# Side-chain replacements in a minibinder against a Fur family regulator

The starting design was an 88-residue minibinder modelled against a bacterial Fur family transcriptional regulator.

Target sequence: MMTTLDDARRCLRDAGLRVTASRVAVYRLLCDAQRPLSHQDTVDALTDQPWNRSTLYRNLIDLADSGLANRTVIGGVARFELVGRDNSCTDHPHFVCTLCGEVTHLDGVLVRVEGHPVPLAVASGTFEAQLRGECDRCAALVSQN

Starting design: QNIKRIDKVWEDNDRGRNVYITLIKKDGYFVDKEIIAEQGGKRWPVDAPVEKIDAEKYSLEAIEDMIMYRLNKLNNYLNAKEDAGLLQ

A binder loop carrying Trp10 and Glu11 lay against target Asn52, Ser54, Tyr57 and Arg58. The binder's first helix ran across target Gly76, Val77 and Tyr57. All structures and binding outcomes here are predictions, with no experimental measurements behind them.

Each design was made from, and compared with, the best binder so far, called the reference.

## Glu11→Lys

Binder Glu11 hydrogen-bonded to target Asn52 and made a backbone hydrogen bond with target Ser54. The sequence containing Glu11→Lys was predicted to bind far more loosely. No reliable pose emerged, so the charge reversal is only a plausible cause.

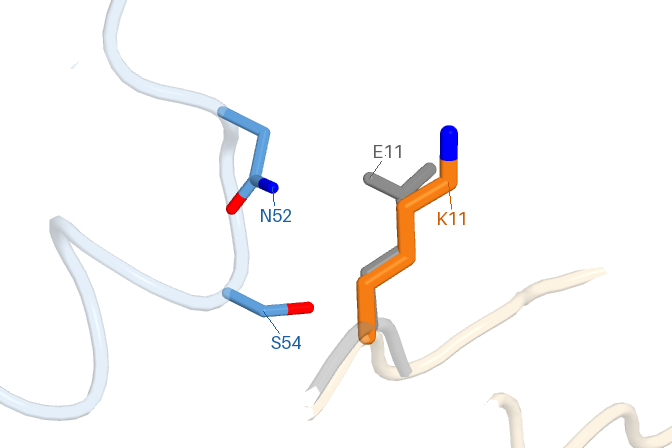
Glu11→Lys laid onto the earlier pose, with the old side chain gray, the new one orange, and target Asn52 and Ser54 blue. Here and below, any dashes link polar atoms that lie close in one sampled model; the text goes by what most predictions agree on, which may be fewer bonds.

## Glu61→Tyr + Asn72→Leu

In the helix, Glu61 contacted target Ser38 and Val77, and Asn72 touched target Tyr57. According to the prediction, this variant bound better, and it became the reference. Tyr61 added contact with target Gln40, while Leu72 reached target Tyr57, Arg58 and Ile61. Either may have helped by burying more surface.

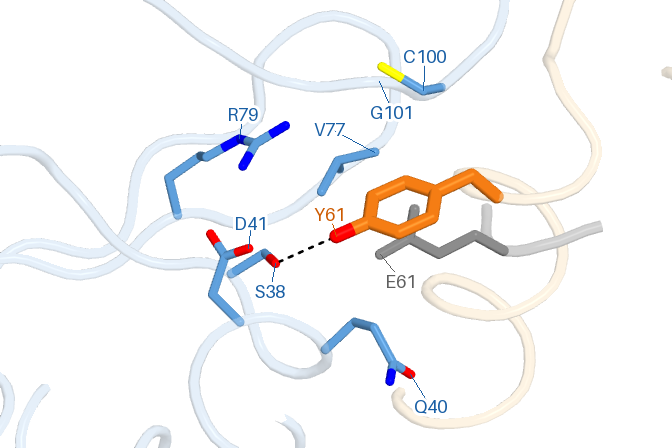
Glu61→Tyr near target Ser38, Gln40 and Val77.

## Asn2→Asp + Trp10→Phe

Asn2 had no lasting contact, whereas Trp10 rested on target Ser54, Tyr57 and Arg58. Once both replacements were introduced, the modelled interaction weakened. Phe10 retained only target Ser54, suggesting that the smaller ring covered less in this setting, although Asp2 may have contributed.

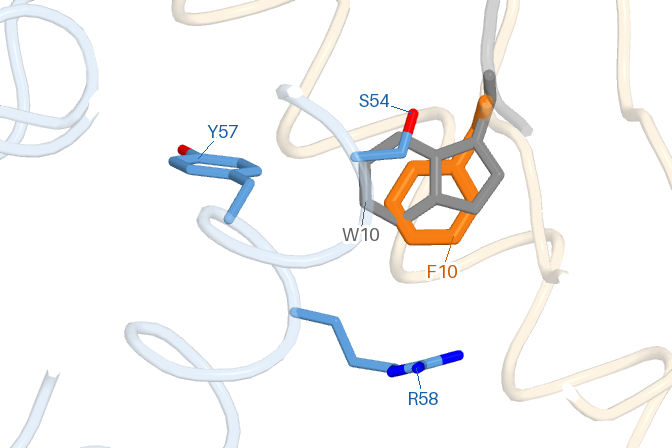
Trp10→Phe beside target Ser54, Tyr57 and Arg58.

## Tyr61→Glu + Met66→Gln

Tyr61 contacted target Ser38, Gln40 and Val77, and Met66 lay against target Gly76. The sequence containing both replacements bound with about the same predicted tightness, so the reference stayed. Glu61 lost target Gln40 and Gln66 only grazed target Gly76, hinting that neither contact was essential.

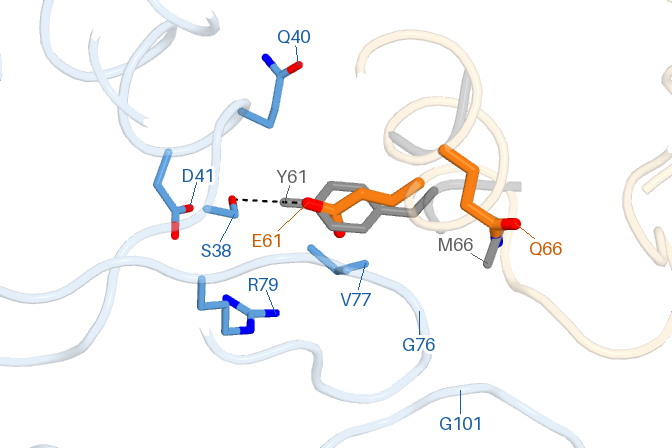
Tyr61→Glu + Met66→Gln with target Ser38, Gln40, Gly76 and Val77.

## Trp10→Phe + Asn75→Asp

Trp10 covered target Ser54, Tyr57 and Arg58, while helix residue Asn75 had no stable partner. The prediction had this variant binding better, making it the reference. Phe10 touched target Ser54 and Arg58, and Asp75 formed a salt bridge with that arginine. Since Phe10 had earlier accompanied a loss, the bridge was the likelier benefit, though this pair could not establish it.

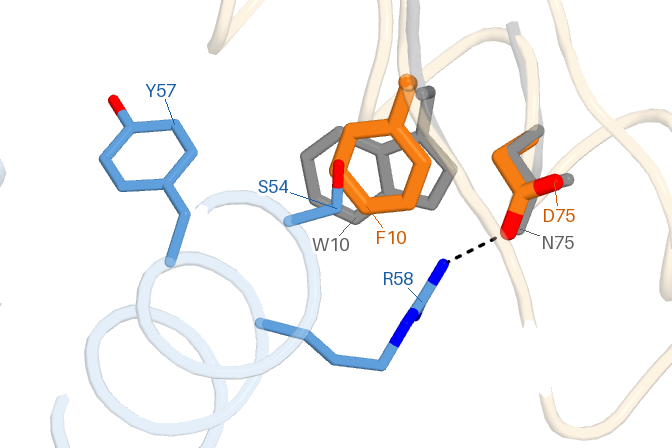
Trp10→Phe + Asn75→Asp with target Ser54, Tyr57 and Arg58.

## Asp65→Glu + Asp75→Val

Binder Asp65 touched target Val77 and hydrogen-bonded to the backbone of target Ala78; Asp75 paired with target Arg58. With these replacements, the computed interaction weakened. Both new side chains merely brushed the target. Glutamate may have been too long for the backbone bond, and valine could not form a salt bridge.

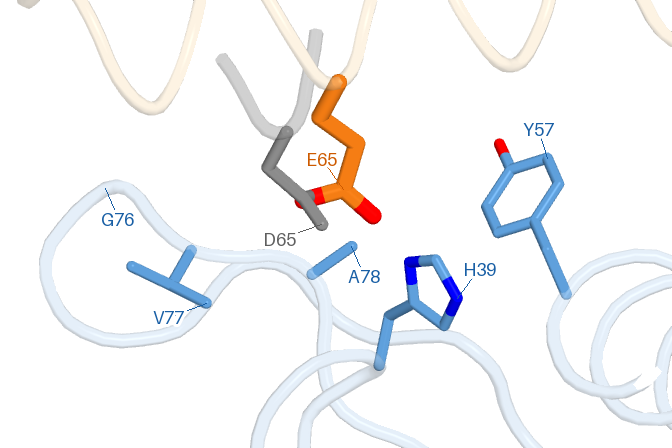
Asp65→Glu near target Tyr57, Val77 and Ala78.

## Ser59→Ala + Ala62→Asp

Ser59 made no persistent contact, and Ala62 sat against target Gly76. The sequence containing this pair was predicted to bind much more loosely. Asp62 skimmed target Val73, while binder Tyr58 and Met66 lost target Gly76. A larger, charged group probably fitted poorly where the helix approached the target's loop.

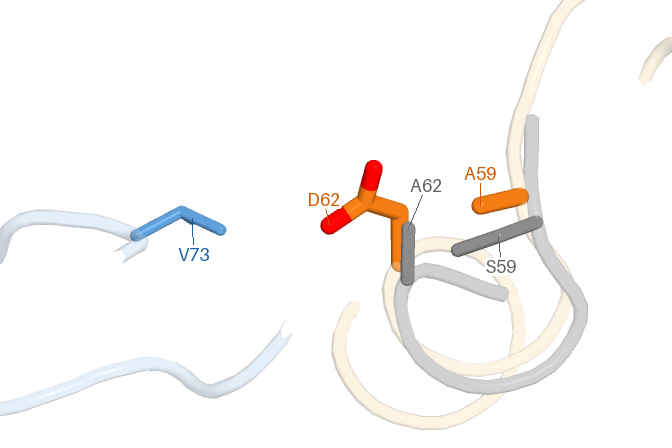
Ser59→Ala + Ala62→Asp near target Val73, with the old binder laid onto the new pose.

## Asp14→Ile + Tyr69→Ser

Loop residue Asp14 formed a salt bridge with target Arg18, and helix residue Tyr69 lay against target Tyr57, Ile61 and Arg71. According to the prediction, this variant bound worse than the reference. Ile14 found no steady partner and Ser69 scarcely reached the target. The missing charge, the missing ring or both could account for this.

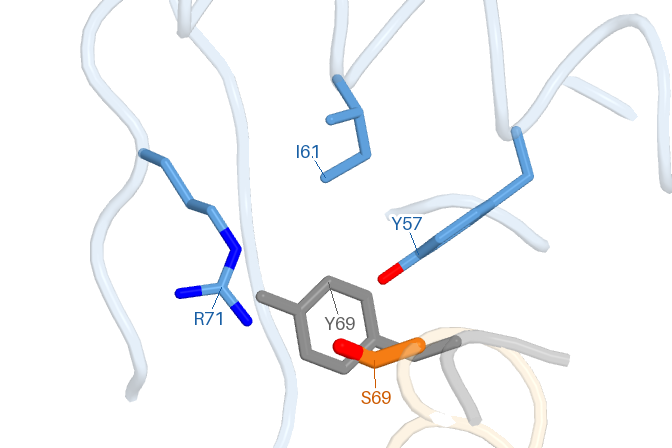
Tyr69→Ser with target Tyr57, Ile61 and Arg71.

## Phe10→Leu + Asn13→Leu

Phe10 rested on target Ser54 and Arg58, while Asn13 grazed target Asn52. Once the leucines were introduced, the predicted interaction weakened greatly. The binder could not be placed with confidence, leaving no contacts to explain the loss.

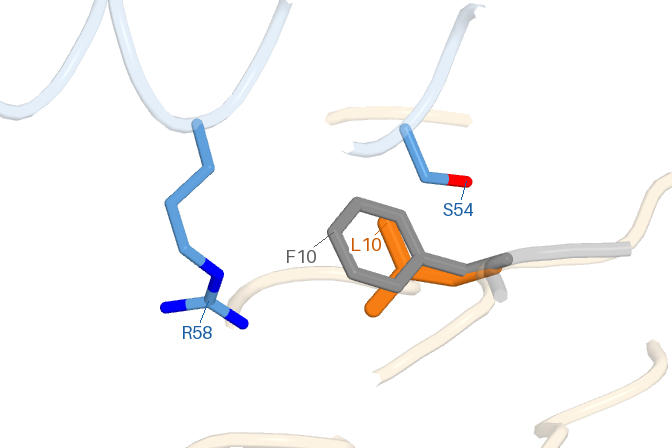
Phe10→Leu beside target Ser54 and Arg58.

## Asp75→Gly

Binder Asp75 paired with target Arg58. The sequence containing glycine here was computed to bind more loosely. Gly75 made no lasting contact. This lone replacement supported the value of the salt bridge, although glycine can also destabilize a helix.

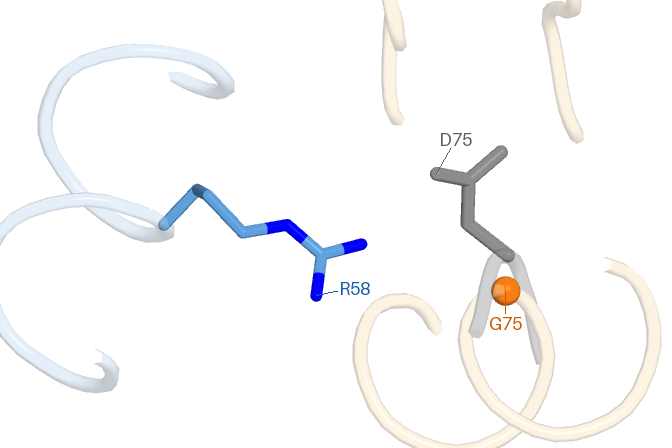
Asp75→Gly with target Arg58.

## Met66→Leu

Binder Met66 lay against target Gly76. The leucine variant was predicted to bind worse than the reference. Leu66 hardly touched that glycine, but neither had Gln66 in a design that held level, so the lost contact alone did not explain the result.

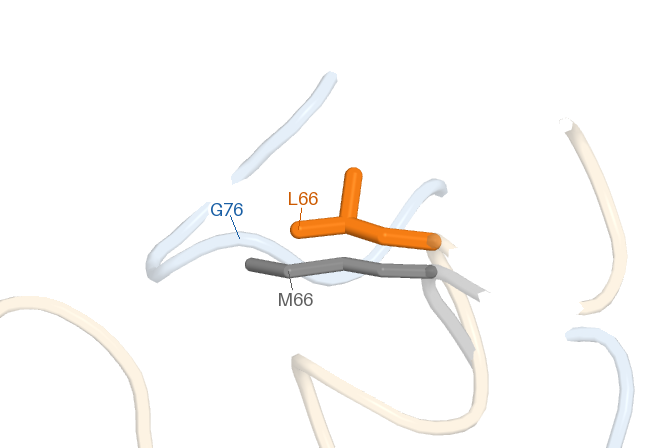
Met66→Leu beside target Gly76.

## Tyr69→Lys

Binder Tyr69 spanned target Tyr57, Ile61 and Arg71. With lysine introduced, the modelled interaction weakened sharply. Lys69 still contacted target Tyr57 but brought a positive charge near target Arg71, and binder Tyr58 and Met66 lost target Gly76. Repulsion probably compounded the loss of the ring.

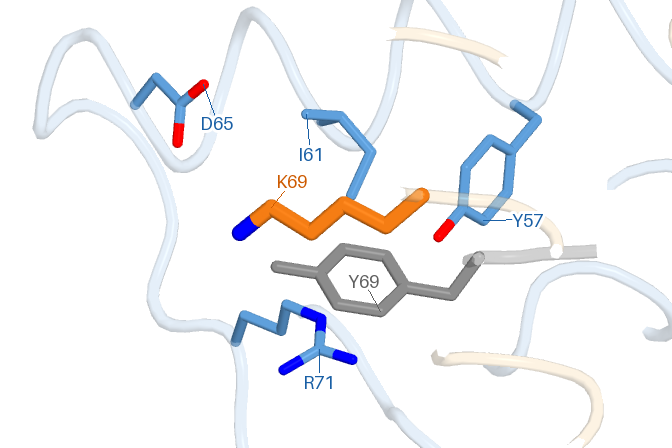
Tyr69→Lys among target Tyr57, Ile61, Asp65 and Arg71.

## Val9→Met + Ala62→Lys

Val9 brushed target Ser54, and Ala62 met target Gly76. The sequence containing both replacements was expected to bind far more loosely. It had no dependable pose. Crowding at binder position 62 would fit both this and the aspartate result, though neither replacement was tested alone.

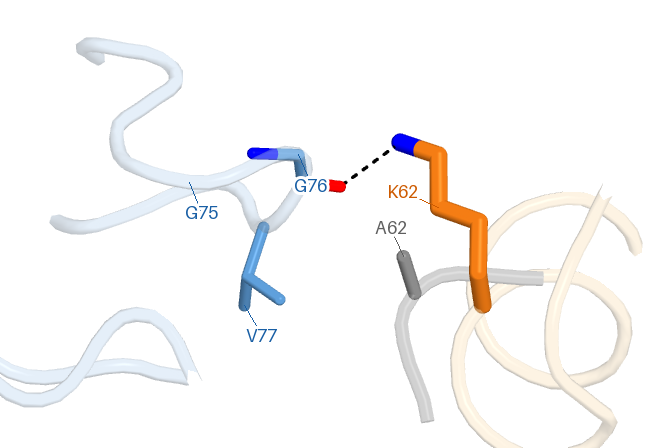
Ala62→Lys near target Gly75, Gly76 and Val77.

## Glu11→Met + Asp14→Gly

Glu11 made hydrogen bonds with target Asn52 and Ser54, and Asp14 paired with target Arg18. According to the prediction, this variant bound far worse than the reference. Met11 lay instead on target Tyr57 and Arg58, and Gly14 had no stable contact. Nonpolar packing apparently could not substitute for the loop's polar anchors.

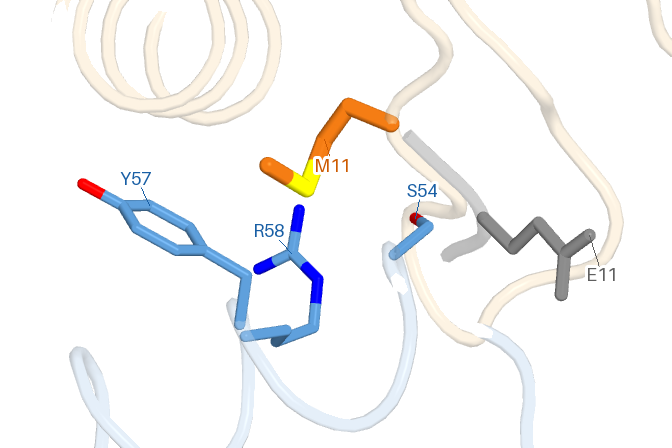
Glu11→Met near target Ser54, Tyr57 and Arg58, with the old binder laid onto the new pose.

## Asn13→Asp

Binder Asn13 only grazed target Asn52. Once aspartate was introduced, the predicted interaction strengthened, and this design became the reference. Asp13 itself scarcely reached target Arg58. However, binder Glu11 traded its bonds with target Asn52 and Ser54 for target Ser22, binder Asp65 gained a hydrogen bond to target Tyr57, and binder Tyr61 lost one to target Ser38. The benefit may have come from this rearrangement, or from added negative charge near the arginine.

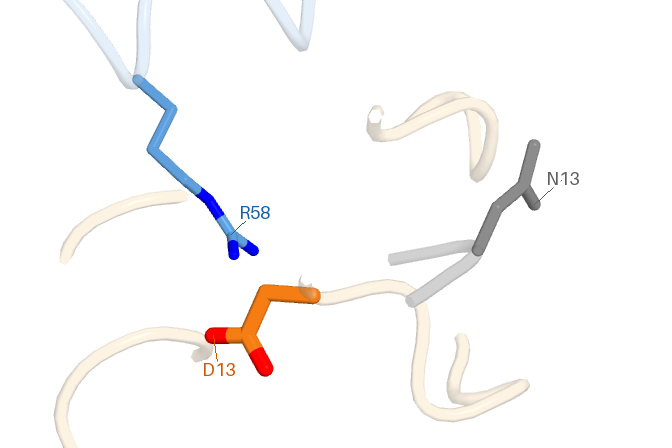
Asn13→Asp near target Arg58, with the old binder laid onto the new pose.

## Glu11→Phe + Leu72→Phe

Glu11 now hydrogen-bonded to target Thr20, Ser22 and the backbone of Ala21 and Ser22; Leu72 touched target Tyr57, Arg58 and Ile61. The sequence containing both phenylalanines was predicted to bind much more loosely. Phe72 kept the same partners, while Phe11 moved to target Ser54 and Arg58. Losing the glutamate's hydrogen bonds seemed the likelier cause.

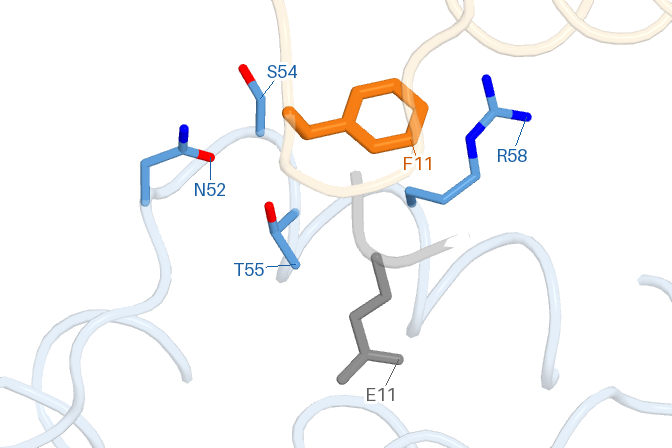
Glu11→Phe near target Asn52, Ser54, Thr55 and Arg58, with the old binder laid onto the new pose.

## Asp7→Met + Tyr58→Lys

Asp7 made a backbone hydrogen bond with target Ser54, and loop residue Tyr58 covered target Gly75 and Gly76. The prediction had this variant binding far worse than the reference. Met7 only brushed target Ser54, Lys58 had no steady partner, and binder Tyr61 lost its packing. A flat ring probably suited the exposed glycine backbone, though Met7 may have shared the blame.

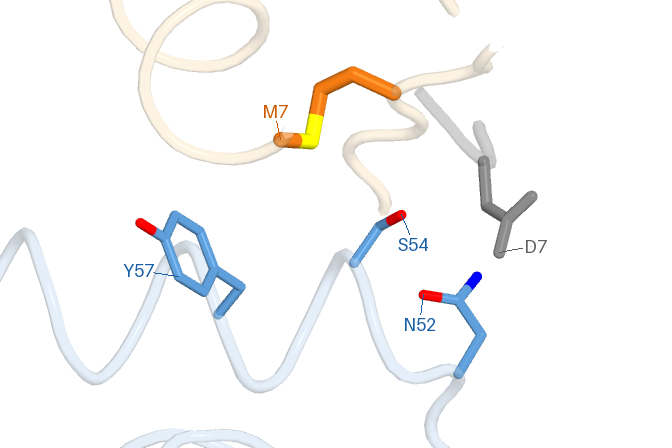
Asp7→Met with target Asn52, Ser54 and Tyr57.

## Asp65→Met

Binder Asp65 touched target Val77 and hydrogen-bonded to target Tyr57 and the backbone of target Ala78. Once methionine was introduced, the computed interaction weakened greatly. Met65 kept only packing against target Tyr57, the pose shifted, and binder Tyr58 left the target's glycines. The aspartate's bonds had probably held the helix in register.

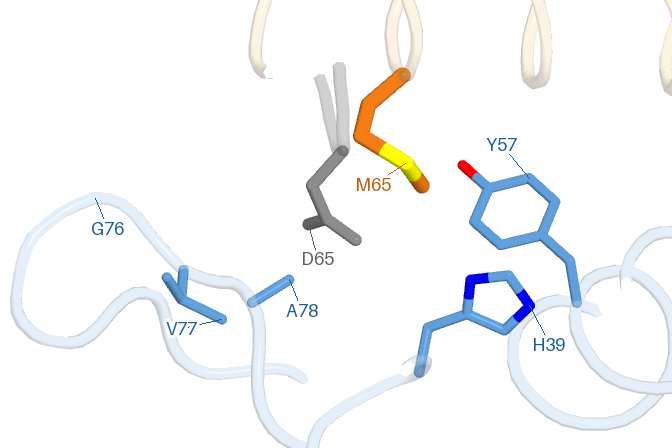
Asp65→Met near target His39, Tyr57, Val77 and Ala78.

## The final design and what the target favored

The best design carried Trp10→Phe + Asn13→Asp + Glu61→Tyr + Asn72→Leu + Asn75→Asp. It was predicted to bind far better than the start, with a confidently modelled interface.

Final design: QNIKRIDKVFEDDDRGRNVYITLIKKDGYFVDKEIIAEQGGKRWPVDAPVEKIDAEKYSLYAIEDMIMYRLLKLDNYLNAKEDAGLLQ

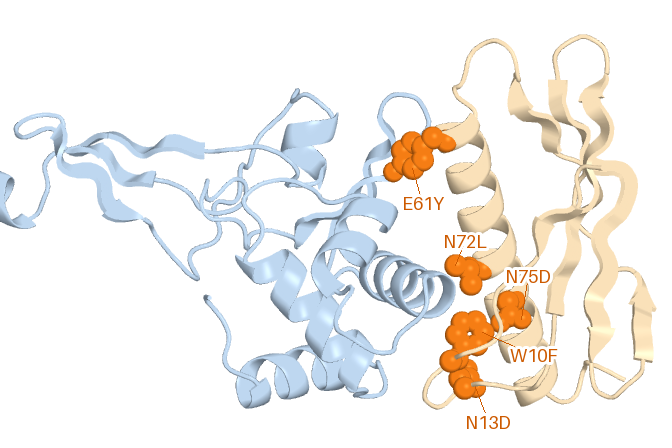
The final complex, with the target pale blue, the binder pale orange and the side chains that differ from the start as orange spheres.

The predictions favored a packed centre supported by acidic side chains. Binder Tyr69 and Leu72 supplied aromatic and aliphatic surface against target Tyr57 and Ile61. At target Gly76, the favored arrangement was a ring at binder position 58, a small residue at 62, and methionine over leucine at 66. Binder position 61 appeared more tolerant.

Among the binder's acids, the predictions favored the short Asp65 for bonding to target Tyr57 and Ala78, Glu11 for target Thr20 to Ser22, and Asp75 for target Arg58, with binder Asp13 and an aromatic residue at 10 near that arginine. They disfavored lysine at binder positions 11 and 69 and removal of the acids at 65 and 75. On the weaker evidence of paired replacements, they also disfavored bulk or charge at 62, nonpolar residues at 11, and loss of binder Asp14 or Tyr58.